A nanobody against the RNA-binding protein PAB1135

The target was the RNA-binding protein PAB1135 from Pyrococcus abyssi.

Target sequence: MAGKLQAHNIRIRTFIHATEDPEKVLEALETLFPEEISPKDVEFEVIETEGYFGNPILVVDAEIKHSRNIRKFLENLRGLLSKEDRKYLWEHAEEKVDETGTFYIRFDKQKAYLGEVKVSEGEDVIHVRIKVKAFPMKKEAVVKAVREWLEGED

Starting nanobody, numbered sequentially along the chain: EVQLVESGGRLVRTGGSLRLSCAASGSGVSRMAMGWFRQAPGKEREVVALILPKILVAWHADFVKGRFTISRDNAKNTVYLQMNSLKPEDTAVYYCAAHNPPTGRRYWGQGTQVTVSS

Co-folded model of the target and the binder:
């Protein structure tokens, strides 16, 4: 119980720009997933849209809703975070949790393609949104739960 | 050594359907992204569809817009391409490919000819 984070869902989003190799971007996305999650339990969607200059961009969304898979994803993700990134997220947890109880993390997309999980505040990122369960459902309790998760042992 | 062997290419009429298979073998291939590419005479090889190993996320090129579907059977180490509503411009050699991001190496099959007649 201590150091475990519970959530209603996890949403993972990234973009495939017109100049990018779709294969590399999808491989980057998979870097965040543990092997223990069944593919059929991930809701996956690709949506075409337009960028700032009218060029086509594909939005790639994945969602995990089942509590067992949420736990596997979060335990795997924590194990992939460096001590430096855990400290960074801990220090910025209040600004990375919104009023709905959603915790936001961004990862470097290019490093993820190479198999490295690295927190990034840049533009070319994979977005992870965690709808945290906390009691009471208030931002302060969510921030506390996130911090306890970051302090946990793998 | 990774080996990819395509099968199922043949002559079909416009509007017809065809399923291609790619049997994969070799160390680590079950953990690689796989896909189908095609090359028509005088043209560059282009990606048709991709499928990832873990969550089986699939991507399809715009020019096959819901006509083609890639799938993957990890138990058989086989990747399929279901091709529906075939058009003459789909005529090409279709290649199976696998990509190993850690090394950057890409493996290719020998190709299977698909010919779509009027």

Every structure and outcome here was a computed prediction, not a laboratory measurement.

1. L to A at position 52, in the binder's CDR2, likely gave a poorer binder than the template, meaning the best design so far and at this point the starting one. The leucine had rested against target L26, E27 and E30, whereas alanine reached only E30. Binder W59 also lost touch with target L26. New contacts elsewhere, including a salt bridge from binder R31 to target E35, apparently did not repay the lost coverage of the helix.

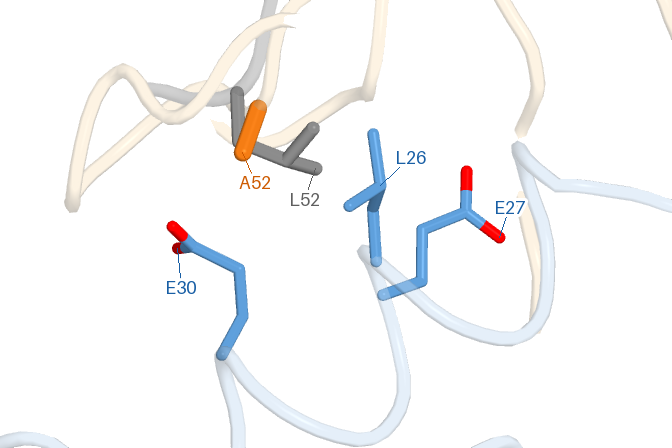
L to A at position 52 is shown with target L26, E27 and E30, the old side chain in gray, the new in orange and target residues in blue. Throughout, dashed lines are the polar contacts of just the one model drawn; the description keeps to bonds found in a majority of the models.

2. A to T at position 33, in CDR1, could be regarded as a predicted upgrade to binding. Alanine had simply touched target E27. Threonine hydrogen-bonded to that glutamate and also reached target E23, while binder L52 gave up its own contact with E27. A small hydroxyl donor plausibly suited this acidic face of the helix, and the mutant became the template.

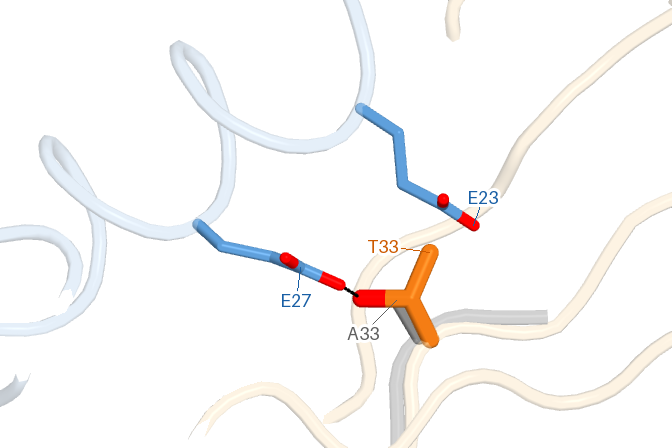
A to T at position 33 is shown with target E23 and E27.

3. The mutant with V to R at position 57, in CDR2, modelled against the target, showed a large loss in affinity. Arginine kept valine's contact with target F44 and added hydrogen bonds to the backbone of target P39 and V42, while binder P53 parted from target E30. The cost of bringing a long, charged side chain onto a nonpolar patch may have outweighed the new bonds.

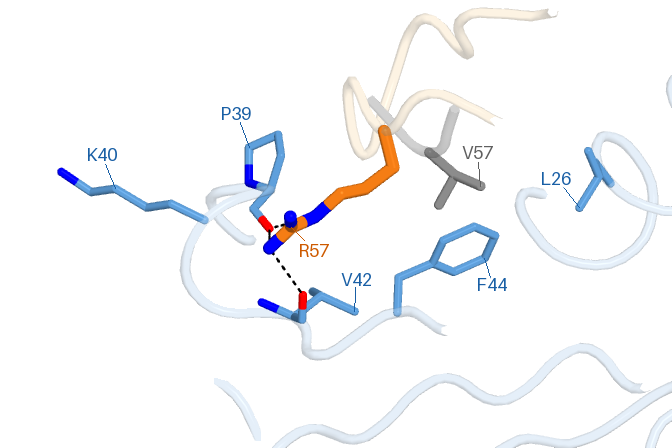
V to R at position 57 is shown with target L26, P39, V42 and F44.

4. With L to W at position 56, in CDR2, predicted binding came out weaker than for the template. Both side chains lay against target P39, so the larger ring found no additional partner. Target E35 lost its contact with binder K54 and formed a salt bridge with binder R31. These small shifts did not clearly explain the decline.

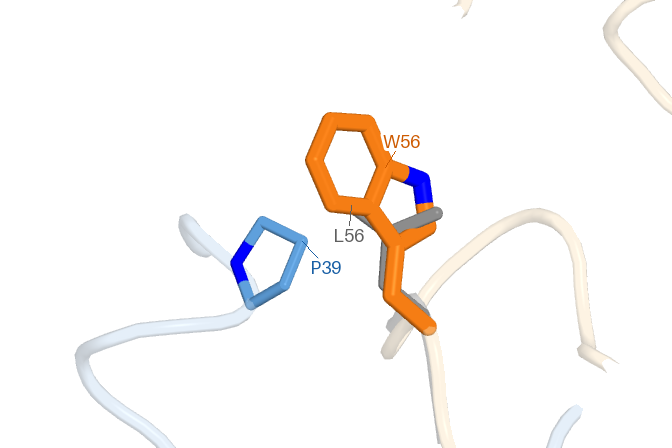
L to W at position 56 is shown beside target P39.

5. L to H at position 52 likely made a far poorer binder than the template. Leucine had been in contact with target L26 and E30, but the histidine mutant could not be placed reliably on the target, leaving no new contacts to compare. A rigid, polar ring may have fitted badly so close to the helix.

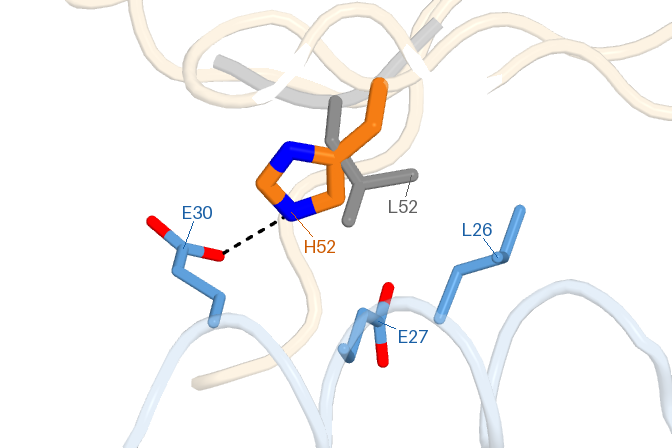
L to H at position 52 is shown with target L26, E27 and E30.

6. H to R at position 99, in CDR3, amounted to a predicted downgrade to binding. Histidine had touched target E23 and Y113 and hydrogen-bonded to target E27. Arginine kept the first two contacts, formed a salt bridge with E27 and added a hydrogen bond to Y113. These interactions looked favorable and did not account for the result, a reminder that a complementary charge need not improve a design.

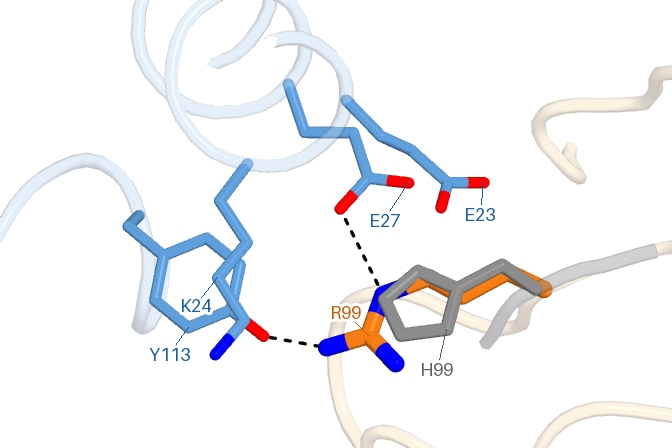
H to R at position 99 is shown with target E23, E27 and Y113.

7. The mutant with L to G at position 56, assessed against the target, showed essentially no change in predicted affinity. Leucine had leaned on target P39, whereas glycine only grazed P39 and E30. Binder L52 and K54 picked up contacts with target E27 and P34, respectively. Together with the tryptophan mutant, this suggested that side-chain bulk at position 56 contributed little. The template kept its leucine.

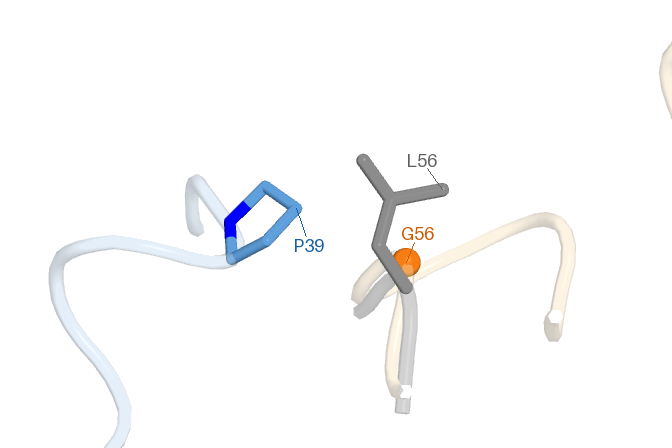
L to G at position 56 is shown beside target P39.

8. With T to M at position 33, computed binding came out weaker than for the template. Methionine still touched target E23 and E27 and extended to target L26, but it could not replace threonine's hydrogen bond to E27. The bond from binder H99 to that glutamate disappeared too. In this template, added nonpolar contact seemed a poor trade for the carboxylate's polar partners.

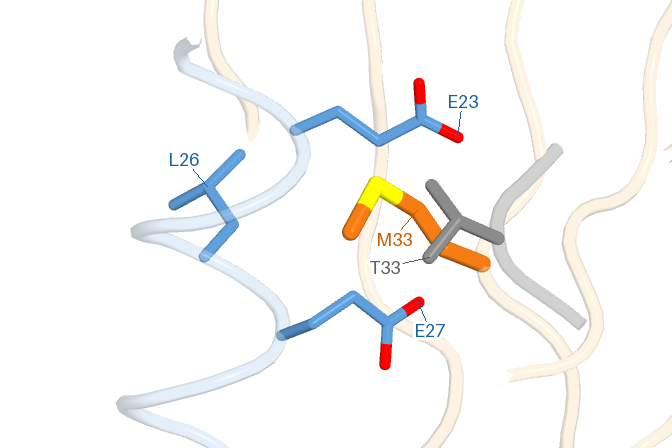
T to M at position 33 is shown with target L26, E23 and E27.

9. L to A at position 52, now made alongside binder T33, likely gave a far better binder than the template. Alanine gave up target L26 and kept target E30. Binder V57 took up contact with L26, and framework K65 formed a salt bridge with target E48. The same change had been unfavorable in the first mutant, which differed from this one only at position 33. With threonine holding target E27, a smaller residue may have let CDR2 settle more favorably. This mutant became the template.

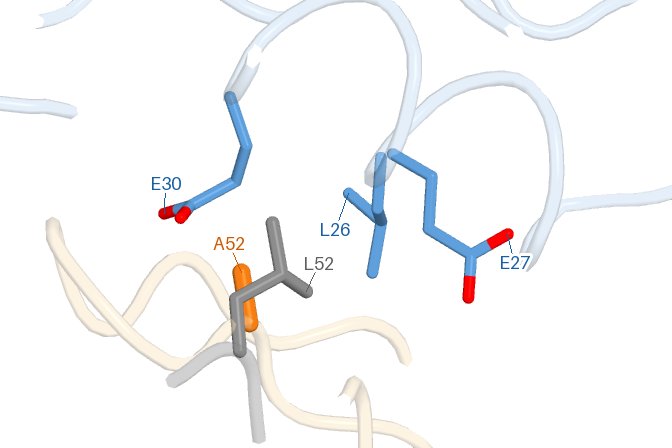
L to A at position 52 is shown with target L26, E27 and E30.

10. P to L at position 101, in CDR3, could be read as a downgrade to predicted binding. Proline had rested against target E27, and leucine touched both E27 and target Y113. Since no contact was lost, the contacts offered no explanation. One possibility was that proline's ring had usefully restrained the loop, and that a little more nonpolar contact could not compensate for its removal.

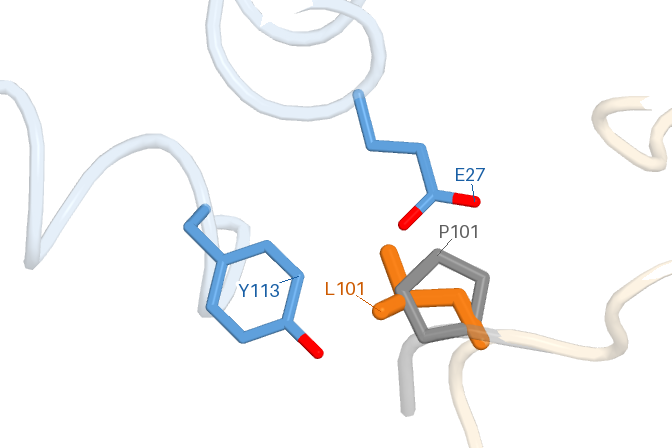
P to L at position 101 is shown with target E27 and Y113.

11. The mutant with T to K at position 33, modelled against the target, suffered a large loss in affinity. Threonine had fitted against target E23 and E27, hydrogen-bonding to the latter, whereas lysine yielded no trustworthy arrangement of the complex. Although the glutamates offered opposite charge, the site may have been too enclosed for a long side chain whose charged tip needed water or well-placed partners.

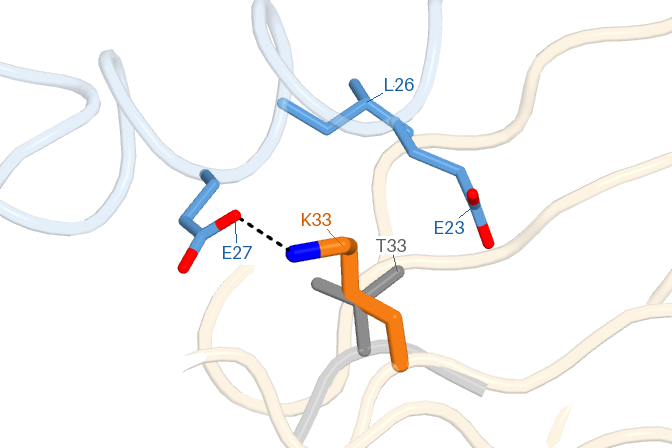
T to K at position 33 is shown with target E23, L26 and E27.

12. With P to R at position 101, predicted binding came out slightly stronger than for the template. Where proline had only touched target E27, arginine lay along E27 and Y113 and hydrogen-bonded to target T31 and to the backbone of target E27, A112 and Y113. This network, unavailable to leucine, may have just outweighed the loss of proline's rigidity. The change was carried into the template.

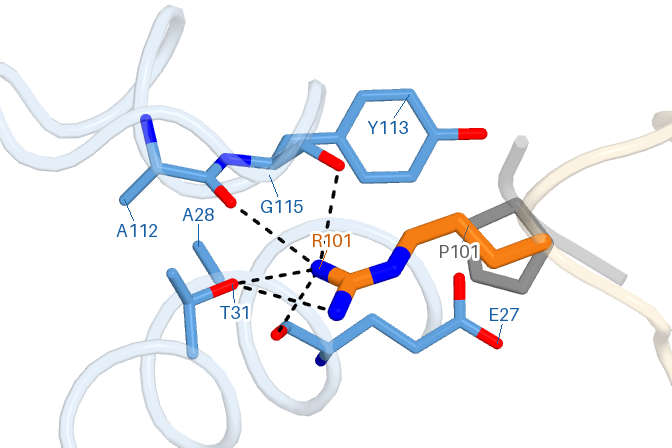
P to R at position 101 is shown with target E27, T31, A112 and Y113.

13. V to P at position 57 likely produced a far poorer binder than the template. Valine had spanned target L26 and F44, but proline retained only F44. Binder A52 and P53 both lost target E30, and binder I55 gained contacts with target I37 and S38. Proline restricts the backbone and lacks an amide hydrogen, so it may have distorted CDR2 as well as covering less of the nonpolar patch.

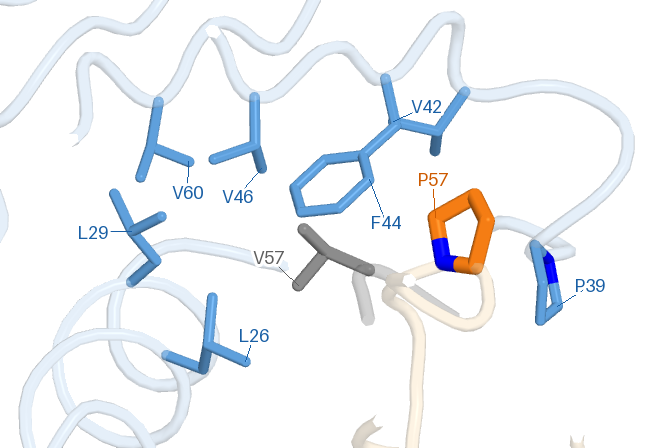
V to P at position 57 is shown with target L26, L29, V42 and F44.

14. T to N at position 33 counted as a predicted downgrade to binding. Asparagine remained against target E23 and E27, but its hydrogen bond went to E23 instead of E27, and binder H99 lost its own bond to E23. Polarity alone was apparently not enough, as the amide seemed to displace a neighbor's interaction while abandoning the one threonine had made.

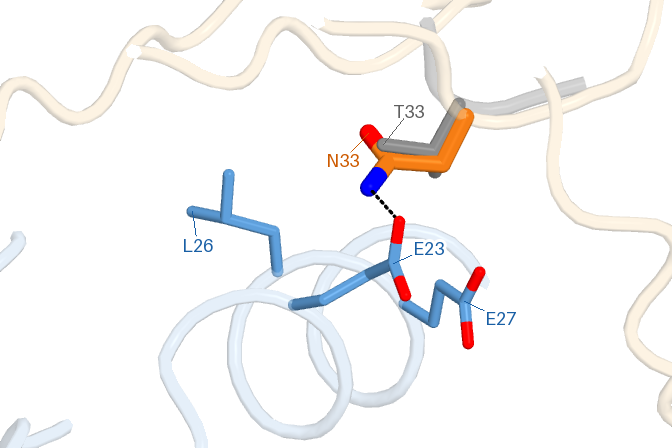
T to N at position 33 is shown with target E23, L26 and E27.

15. The mutant with I to Y at position 55, in CDR2, assessed against the target, showed a large loss in computed affinity. Isoleucine had nestled against target L29, E30 and F33. Tyrosine kept F33 and the backbone hydrogen bond to E30, but reached toward target P39, V42 and F44 and bonded to the backbone of target I37. Neighboring binder K54 lost part of its hold on target E30 and its contact with target E35, suggesting that the larger ring had pushed the loop out of place.

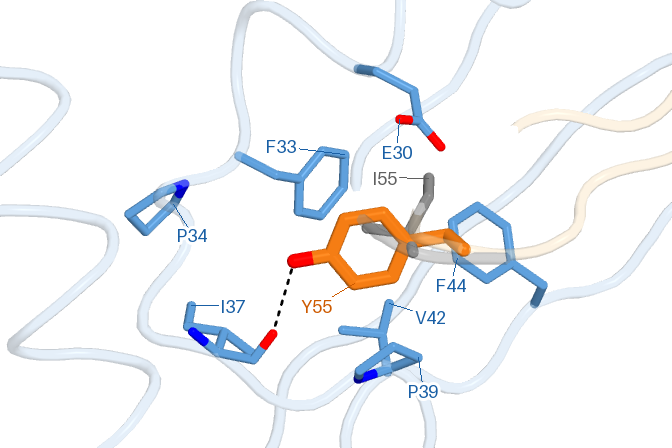
I to Y at position 55 is shown with target E30, F33, I37, P39, V42 and F44.

16. With T to M at position 33, in a template now carrying A52 and R101, predicted binding came out about equal. Methionine again traded the hydrogen bond to target E27 for contact with target L26. This time binder H99 kept its bond to E27 and lost one to target E23, while binder W59 gained target L58. The surviving bond to E27 may have made methionine more tolerable than before. Threonine was retained.

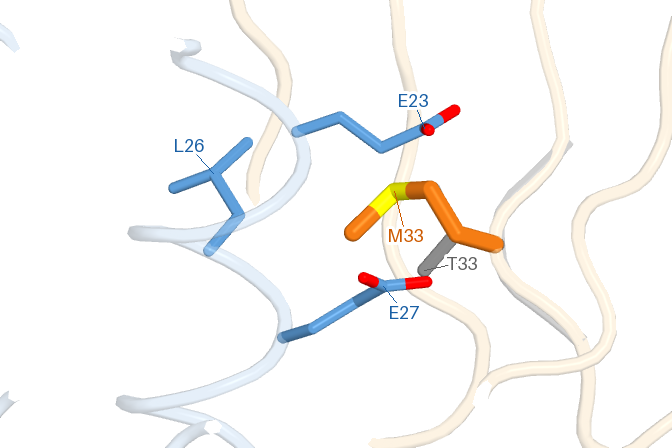
T to M at position 33 is shown with target E23, L26 and E27.

17. I to V at position 55 likely left the binder on par with the template. Valine preserved the backbone hydrogen bond to target E30 and the contact with target F33, and touched target F44 in place of isoleucine's packing against L29 and E30. A compact, branched hydrophobic residue of either size appeared sufficient here. Isoleucine stayed in the template.

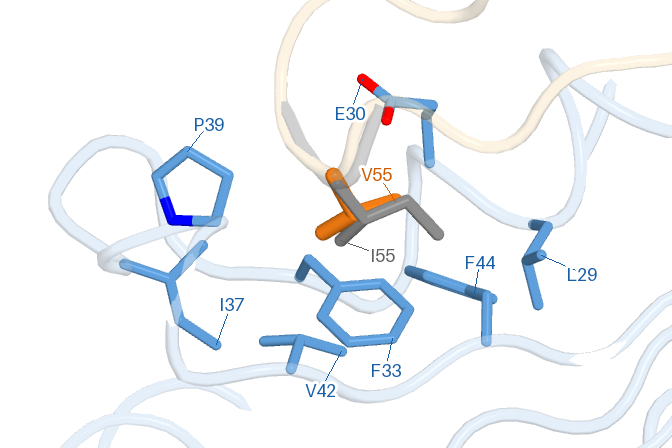
I to V at position 55 is shown with target L29, E30, F33 and F44.

18. T to K at position 33, now in the presence of binder R101, represented a severe downgrade to predicted binding. In place of threonine's defined contacts with target E23 and E27, there was again no dependable placement of the binder. Because the similarly long methionine had been tolerated in this template, burial of lysine's charge seemed a likelier cause than length alone.

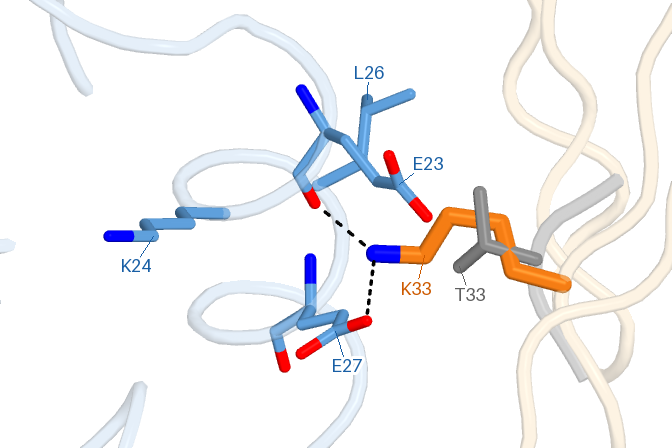
T to K at position 33 is shown with target E23, K24, L26 and E27.

19. The mutant with R to K at position 31, in CDR1, modelled against the target, showed no appreciable change in affinity. Both side chains merely brushed target E35. Exchanging one positive residue for another at the rim of the interface presumably disturbed little, and the template kept its arginine.

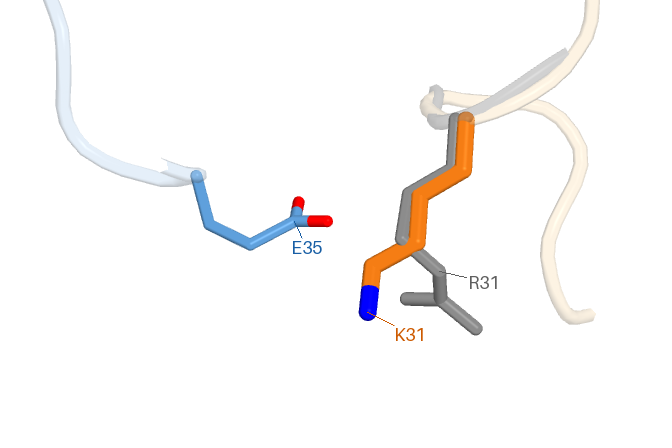
R to K at position 31 is shown beside target E35.

The best design was the twelfth mutant, which was predicted to bind far better than the starting nanobody and had a confidently modelled interface. It combined A to T at position 33, L to A at position 52 and P to R at position 101.

Final sequence: EVQLVESGGRLVRTGGSLRLSCAASGSGVSRMTMGWFRQAPGKEREVVALIAPKILVAWHADFVKGRFTISRDNAKNTVYLQMNSLKPEDTAVYYCAAHNRPTGRRYWGQGTQVTVSS

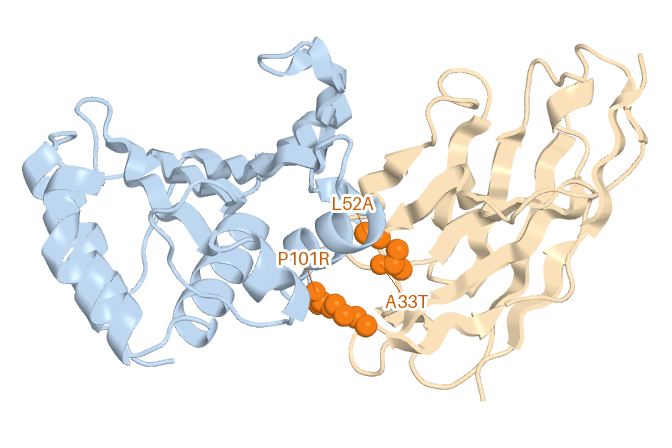
The whole final complex is shown with the target in pale blue, the binder in pale orange and side chains differing from the start as orange spheres.

Along the target's acidic helix, the predictions favored well-placed hydrogen-bond donors. Binder T33 engaged target E27, binder H99 bridged target E23 and E27, and binder R106 paired with E23. Arginine at binder position 101 added a slight predicted benefit, reaching target T31 and the backbone of A112 and Y113. Framework K65 supplied a further salt bridge to target E48, although binder D62 left a like charge nearby; neither position was varied.

In CDR2, the predictions favored compact nonpolar side chains around the backbone hydrogen bonds from binder K54 and I55 to target E30. These were isoleucine or valine at position 55 against target F33, valine at 57 against target L26 and F44, and alanine at 52, which helped only once position 33 had changed from alanine to threonine. Binder position 56 tolerated glycine, and position 31 tolerated lysine.

The predictions disfavored adding positive charge merely because the target surface was acidic, as lysine at binder position 33 and arginine at 57 or 99 all fared worse. They also weighed against histidine at 52, tyrosine at 55, tryptophan at 56, proline at 57 and leucine at 101. At position 33, asparagine was unfavorable and methionine at best neutral, leaving the small hydroxyl-bearing threonine as the preferred partner for target E27.